Minibinder substitutions against a Burkholderiales 2Fe-2S ferredoxin-type protein

The surface covered by this binder was made mostly of loops, with a nonpolar patch of leucine, phenylalanine, proline and alanine bordered by several arginines and a short acidic helix. It belongs to a 2Fe-2S ferredoxin-type domain-containing protein from Burkholderiales, and the 66-residue minibinder lay across it with two helices. All structures and effects on binding described here came from computational prediction, so they are presumably reasonable guesses but were not measured.

Target sequence: MSGGDDSAAPLAAGPFEALVEPGGFRFAAPATQGLVKSAQLAGVRLPSSCRNGTCRACLCKLVSGRIAYPIEWPGLSADEKAEGFILPCVAQPRSDVVIDAPAARPLTA

Starting binder: NHHPPMPVIRSRKMLEYMMKVARFIDANPNASDKEIHRKTHELMQEYDREIAEAKARLAALAAAQQ

Predicted structure:
């Protein structure tokens, strides 16, 4: 564990890689795009139904990496944010990320 | 733990929520976004109630120790 790197980690330009567990999906995730859309473009369905982070259908856990939200107040409490919960429909990556989203599936026809 | 702290409770309940969503999707491969939204809304309301109940129980235990 590299405790000294977390506050000084460089912000890479991207696109980053997202890994979705446990299903093992990998996709390119630009810093300017929500994870649900990036997944969709790569053939991966993450649960979602709203467009703005209010319904929490997309809720999952960030296992590693960093994200930011383009909206000022996503539908997460401060406690939920601190415990690693994210809304990938609006979360934009700021590094390679690993998320725990057991409902992720391949897109079907 | 007999009285787990709120972050442990929240993580367990959130995992249960995510697994219920996964099971619903698996059981309903043709479900629309609207149907998934309706089901996840129901499940999230259950989660919110369970979290509120757990907070109330922990607060009552703390008060009883005075």

Each design was made from the current lead, meaning the best binder up to that point, and was compared with it. The starting binder was the first lead.

The first design modeled D33E, which appeared to leave binding unaffected. Binder Asp33, in helix 2, had formed a salt bridge with target Arg45, whereas the longer glutamate found no lasting partner. The bridge seemed dispensable in this setting, and the substitution was not kept.

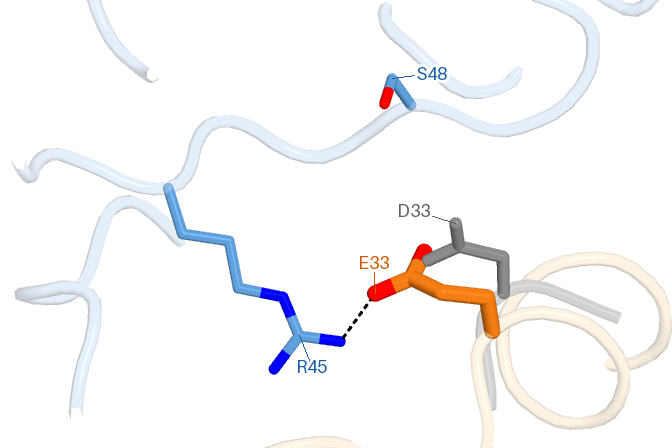
D33E beside target Arg45 and Ser48, with the old side chain in gray, the new one in orange and target residues in blue. Throughout, dashed lines are the polar contacts of just the one model drawn; the text counts only contacts that most of the models share.

Carrying M19I, the binder was predicted to be no different from the current lead. Met19 in binder helix 1 had rested against target Pro102, and the shorter, branched isoleucine did not hold that contact. It probably contributed little, and the lead stayed as it was.

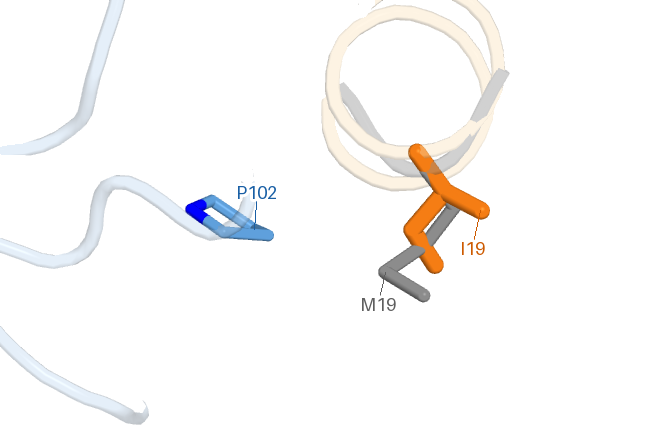
M19I beside target Pro102.

The A52E variant showed essentially unchanged binding in the model. Neither alanine nor glutamate at this helix 2 position had a consistent contact with the target. A hydrogen bond appeared elsewhere, between binder His37 and target Ser49, but brought no evident benefit, and the substitution was dropped.

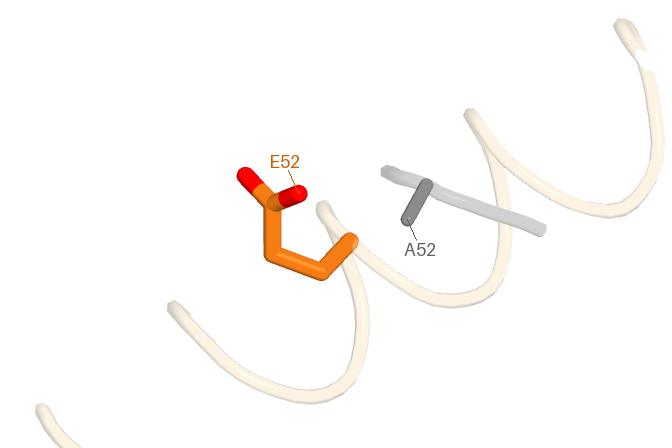
A52E, with no target residue near enough to be drawn.

With M44F in place, the binder was predicted to outperform the current lead by a wide margin. Met44 in binder helix 2 had packed against target Arg56 and Leu59, and phenylalanine kept the same partners. Its flat, rigid ring probably covered the leucine and the long arginine side chain better than a flexible methionine could. Binder Met14, Met18 and Asp33 also gained packing with target Glu80, Leu59 and Ser49, respectively, although the salt bridges from binder Asp33 to target Arg45 and from binder Asp48 to target Arg56 were lost. This design became the lead.

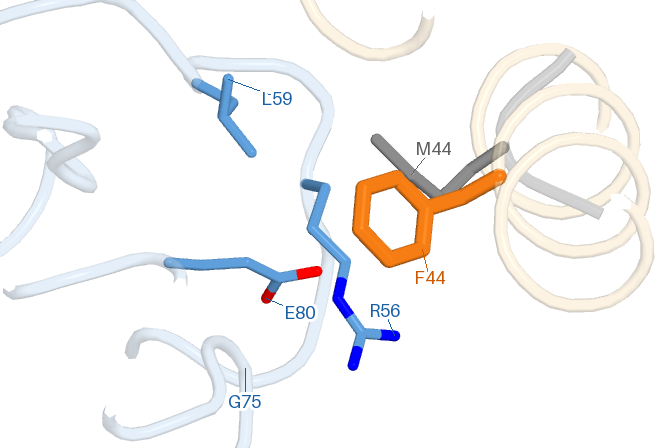
M44F among target Arg56, Leu59, Gly75 and Glu80.

The computed effect of V21I was a large drop in target engagement. Val21 in binder helix 1 had sat against target Pro47, while isoleucine only grazed target Arg56 and Ala57. Binder Tyr17 lost its hydrogen bond to the backbone of target Arg56, and binder Met18 left target Asp100, though binder Asp48 regained its salt bridge. The extra carbon may have been too much for a tight space, disturbing the neighboring contacts. Valine stayed.

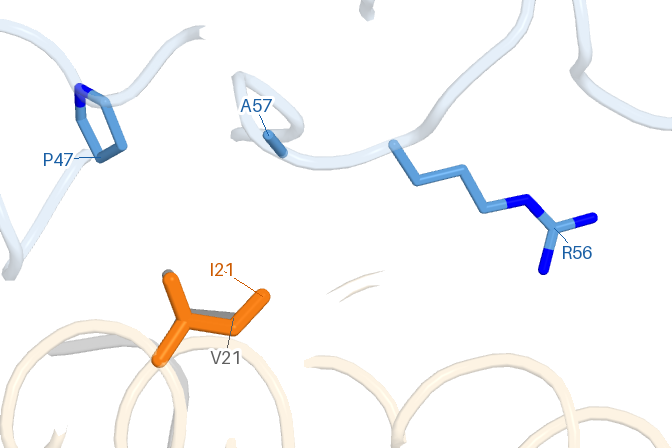
V21I with target Pro47, Arg56 and Ala57.

The next design modeled H37D, and it appeared to enhance binding. His37 in binder helix 2 had only brushed target Ser49 and Cys55, whereas aspartate packed against Ser49 and formed a salt bridge with target Arg51. The binder also shifted on the target. Its Arg10 moved from target Asp79 onto Glu80 and Phe85, its Met14 left Glu80, and its Tyr17 switched its hydrogen bond from the backbone of target Arg56 to that of Ala57. A small acid plausibly suited this serine and arginine loop, but the gain could not be assigned to any one contact. H37D joined M44F in the lead.

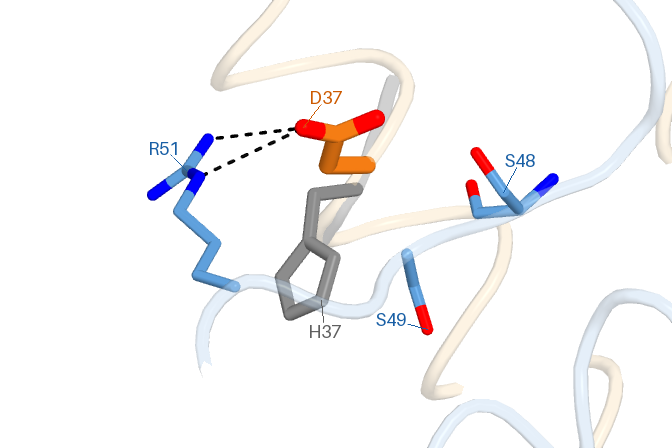
H37D near target Ser48, Ser49 and Arg51, with the old binder laid onto the new pose.

Carrying D33E on this new background, the binder was predicted to be much weaker than the current lead. Binder Asp33 was again paired with target Arg45 in the lead, and glutamate bridged to both Arg45 and Arg51. Binder Ala22 gained contact with target Ala103, but binder Tyr17 lost its hydrogen bond and Met18 came away from target Cys60 and Ala101. The added salt bridge may have come at the expense of the seating of helix 1. A substitution that had been harmless earlier was thus costly here, and it was discarded.

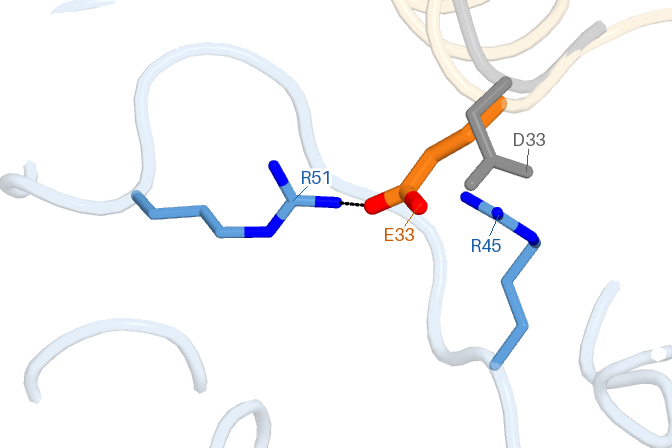
D33E with target Arg45 and Arg51.

The D33G variant showed poorer predicted binding. Glycine gave up the salt bridge and made only slight contact with target Arg45. Binder Tyr17 lost its hydrogen bond and Phe44 left target Arg56, while binder Ala22 and Thr40 gained packing with target Ala103 and Ala57. Both the missing charge and glycine's tendency to loosen a helix could have contributed. Aspartate was retained.

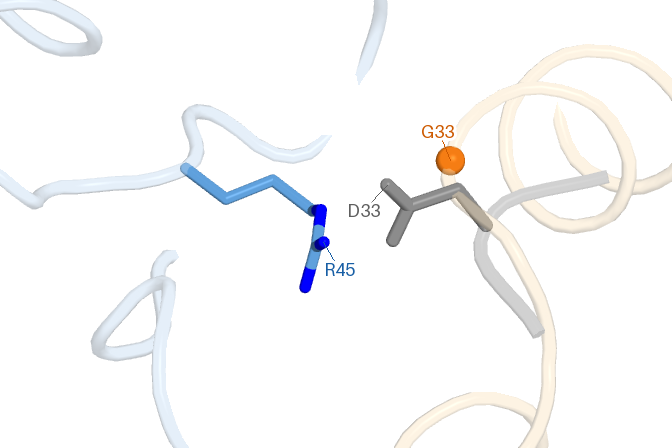
D33G beside target Arg45.

With M14W in place, the binder outperformed the current lead in the prediction. Met14 in binder helix 1 had contacted target Leu59 and Phe85. Tryptophan kept these, extended over target Cys60, Lys61, Asp100 and Pro102, and hydrogen bonded to the backbone of Leu59. An indole combines a broad nonpolar face with an NH donor, which likely suited a hydrophobic patch with exposed backbone. Binder Ala22 gained contact with target Ala103, while binder Met18 gave up target Cys60, Ala101 and Ala103. The lead became M14W+H37D+M44F.

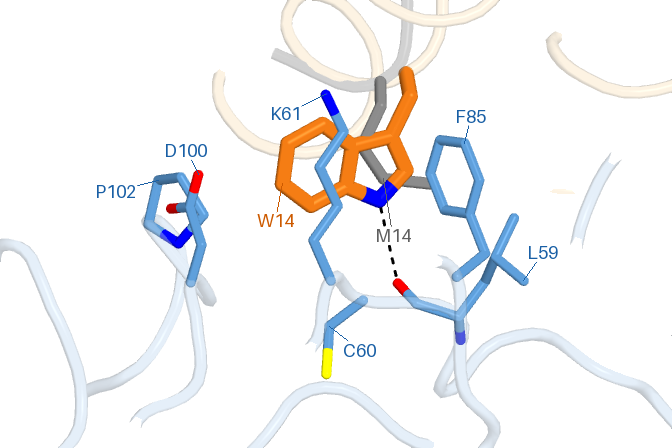
M14W among target Leu59, Cys60, Lys61, Phe85, Asp100 and Pro102.

The modeled effect of M18H was reduced engagement relative to the current lead. Met18 in binder helix 1 had lain against target Pro47 and Pro102. Histidine kept both, added target Ala101 and Ala103, and hydrogen bonded to the Ala103 backbone. Binder Thr40 also reached target Ala57, but binder Tyr17 lost its hydrogen bond and Phe44 lost target Arg56. A rigid, polar ring may have fitted this nonpolar spot less well than methionine despite touching more of it. The substitution was not kept.

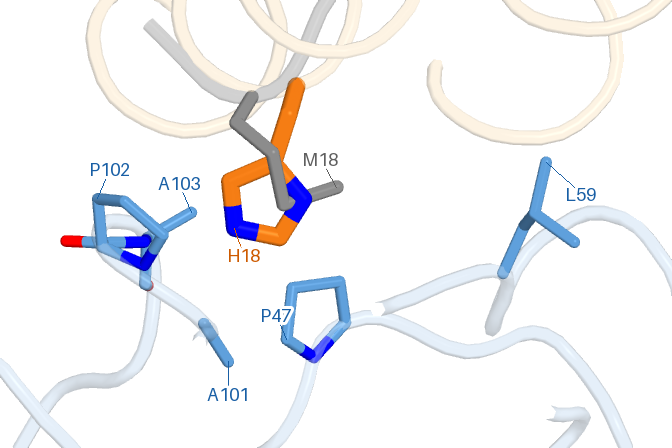
M18H among target Pro47, Leu59, Ala101, Pro102 and Ala103.

When H41N was modeled, it appeared to leave binding as it was. His41 in binder helix 2 had only skimmed target Ser49 and Cys55, and asparagine did the same while also brushing Ala57. Neither side chain seemed to contribute much, and the lead was unchanged.

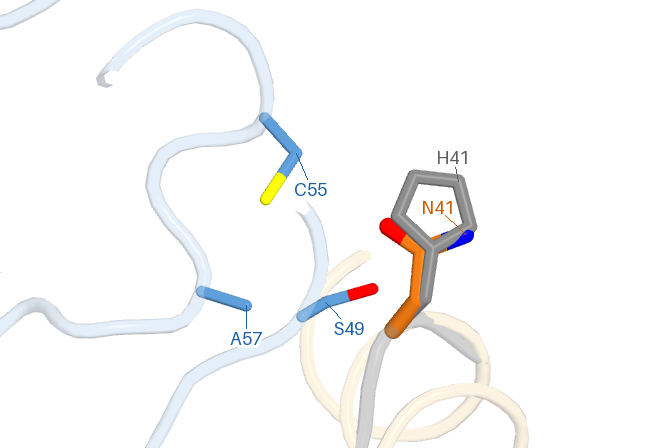
H41N near target Ser49, Cys55 and Ala57.

Carrying V21I, now alongside M14W+H37D+M44F, the binder was expected to be far weaker than the current lead. Binder Val21 had packed against target Ala103 in this lead. The isoleucine variant could not be placed reliably on the target, so its contacts could not be read. Large losses on both backgrounds suggested that there was little spare room at this position, and valine again stayed.

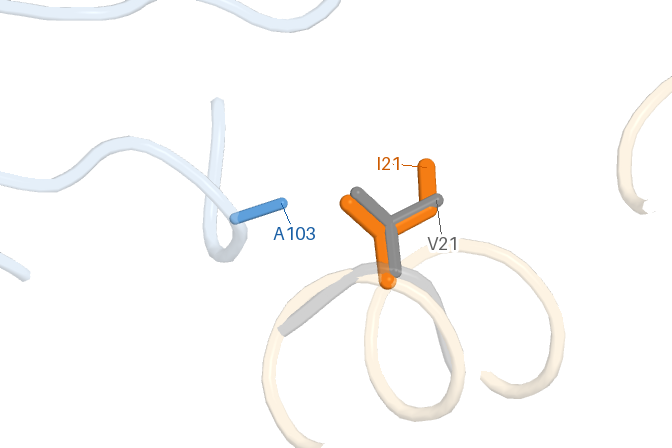
V21I beside target Ala103, with the variant laid onto the earlier design's pose.

The K34D variant showed about the same predicted binding. Neither lysine nor aspartate at this helix 2 position held on to any target residue. Reversing the charge apparently did little without a direct partner, even near the target's arginines, and it was not carried forward.

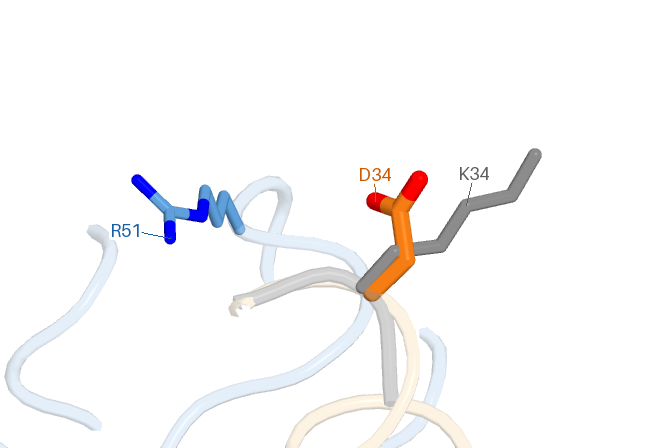
K34D with target Arg51.

With P7G in place, the binder underperformed the current lead in the model. Pro7 in binder helix 1 had rested on target Glu83, which glycine hardly reached. Binder Tyr17 lost its hydrogen bond and Phe44 its contact with target Arg56, although binder Met18 and Thr40 picked up target Ala103 and Ala57. Proline probably supplied both a small packing surface and stiffness at this end of the helix, and it was retained.

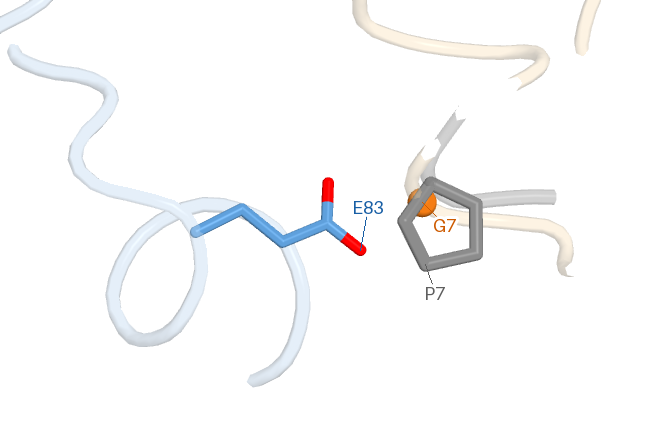
P7G beside target Glu83.

The predicted effect of D48N was a steep fall in target engagement. Asp48 in binder helix 2 had formed a salt bridge with target Arg56, and with asparagine no dependable binding arrangement emerged. The two side chains are close in size, which pointed to the lost negative charge. The bridge itself may not be the whole explanation, since M44F had improved the design while losing it. Aspartate stayed.

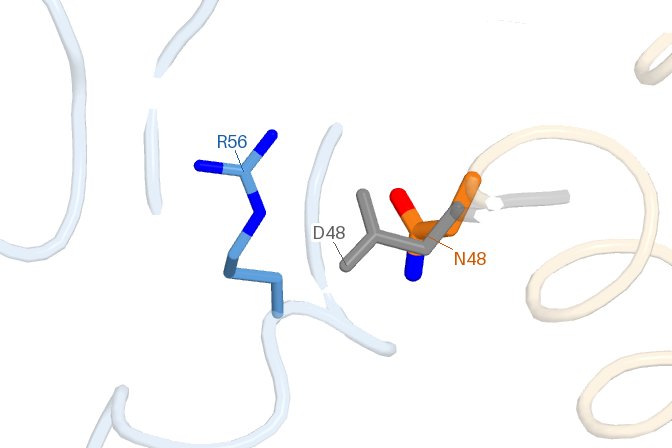
D48N beside target Arg56.

Another design modeled W14R, which appeared to impair binding severely. Binder Trp14 had covered the patch around target Leu59, Phe85 and Pro102 and bonded to the Leu59 backbone, but the arginine variant's placement was too uncertain to give contacts. Arginine can also donate hydrogen bonds, yet it would bring a positive charge onto a largely nonpolar surface next to target Lys61. That probably explained why it fared badly where methionine had served and tryptophan had done better. It was discarded.

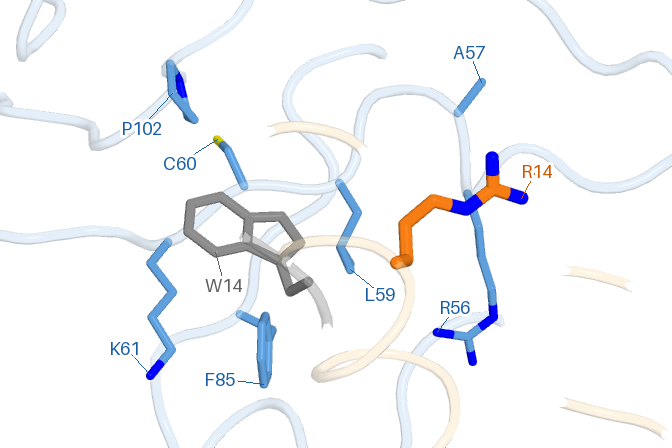
W14R among target Arg56, Ala57, Leu59, Cys60, Lys61, Phe85 and Pro102.

Carrying D37L, the binder was predicted to be on a par with the current lead. Leucine gave up the salt bridge from binder Asp37 to target Arg51, but it packed against Ser49 and Arg51 and made a backbone hydrogen bond to Ser49. Binder Asp33 took over the pairing with Arg51. A charge at position 37 was therefore apparently not required, and the earlier gain over histidine may have owed more to close contact with this loop. The lead kept aspartate.

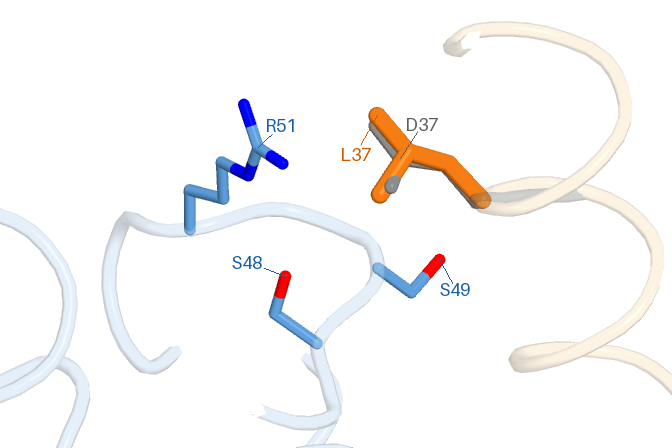
D37L with target Ser48, Ser49 and Arg51.

The L15M variant showed no real change in computed binding. Leu15 in binder helix 1 had only just reached target Pro102, and methionine packed against it more fully. As at binder position 19, contact with this proline seemed to matter little, and the substitution was not adopted.

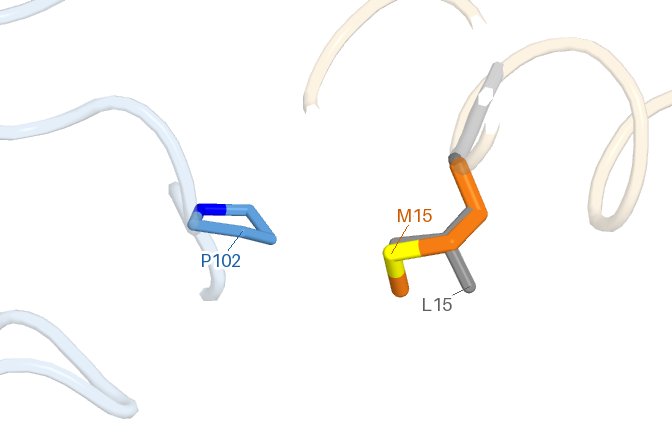
L15M beside target Pro102.

The best design overall was M14W+H37D+M44F. It was predicted to bind far better than the starting binder, and its interface was modeled with confidence.

Final binder: NHHPPMPVIRSRKWLEYMMKVARFIDANPNASDKEIDRKTHELFQEYDREIAEAKARLAALAAAQQ

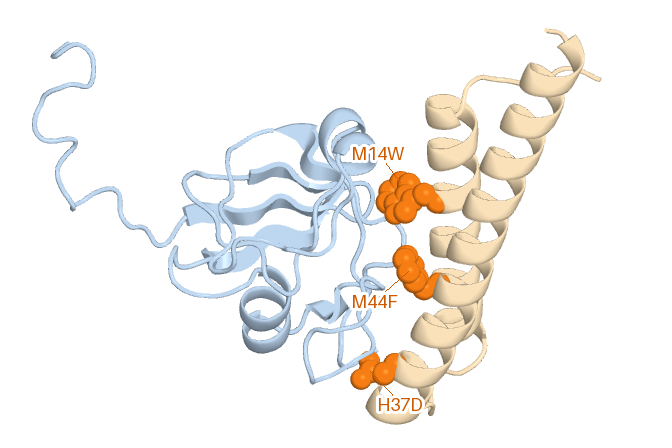
The final complex, with the target in pale blue, the binder in pale orange and the side chains changed by M14W+H37D+M44F as orange spheres.

Taken together, the predictions favored aromatic side chains on the nonpolar patch around target Leu59. Tryptophan at binder position 14 spread across it and bonded to the backbone, while phenylalanine at 44 covered target Arg56, Ala57 and Leu59. Alongside these, the preferred binder residues were a rigid proline at 7, a flexible nonpolar methionine at 18 and a small valine at 21. Facing the target's arginines, the predictions favored aspartate at binder position 48 for Arg56 and at 33 for Arg45. Position 37 did best with a side chain that packed against target Ser49, whether aspartate or leucine. The hydrogen bond from binder Tyr17 to the target backbone was lost in every weaker design whose contacts could be read, which made it a useful sign of good seating, although Tyr17 itself was never varied.

The predictions disfavored arginine at binder position 14, histidine at 18, the extra bulk of isoleucine at 21, neutral asparagine at 48, glycine at 7 or 33, and glutamate at 33 once H37D+M44F was present. The substitutions tried at 15, 19, 34, 41 and 52 made little difference. New contacts at a substituted residue did not reliably improve predicted binding, particularly when the rest of the interface lost its fit.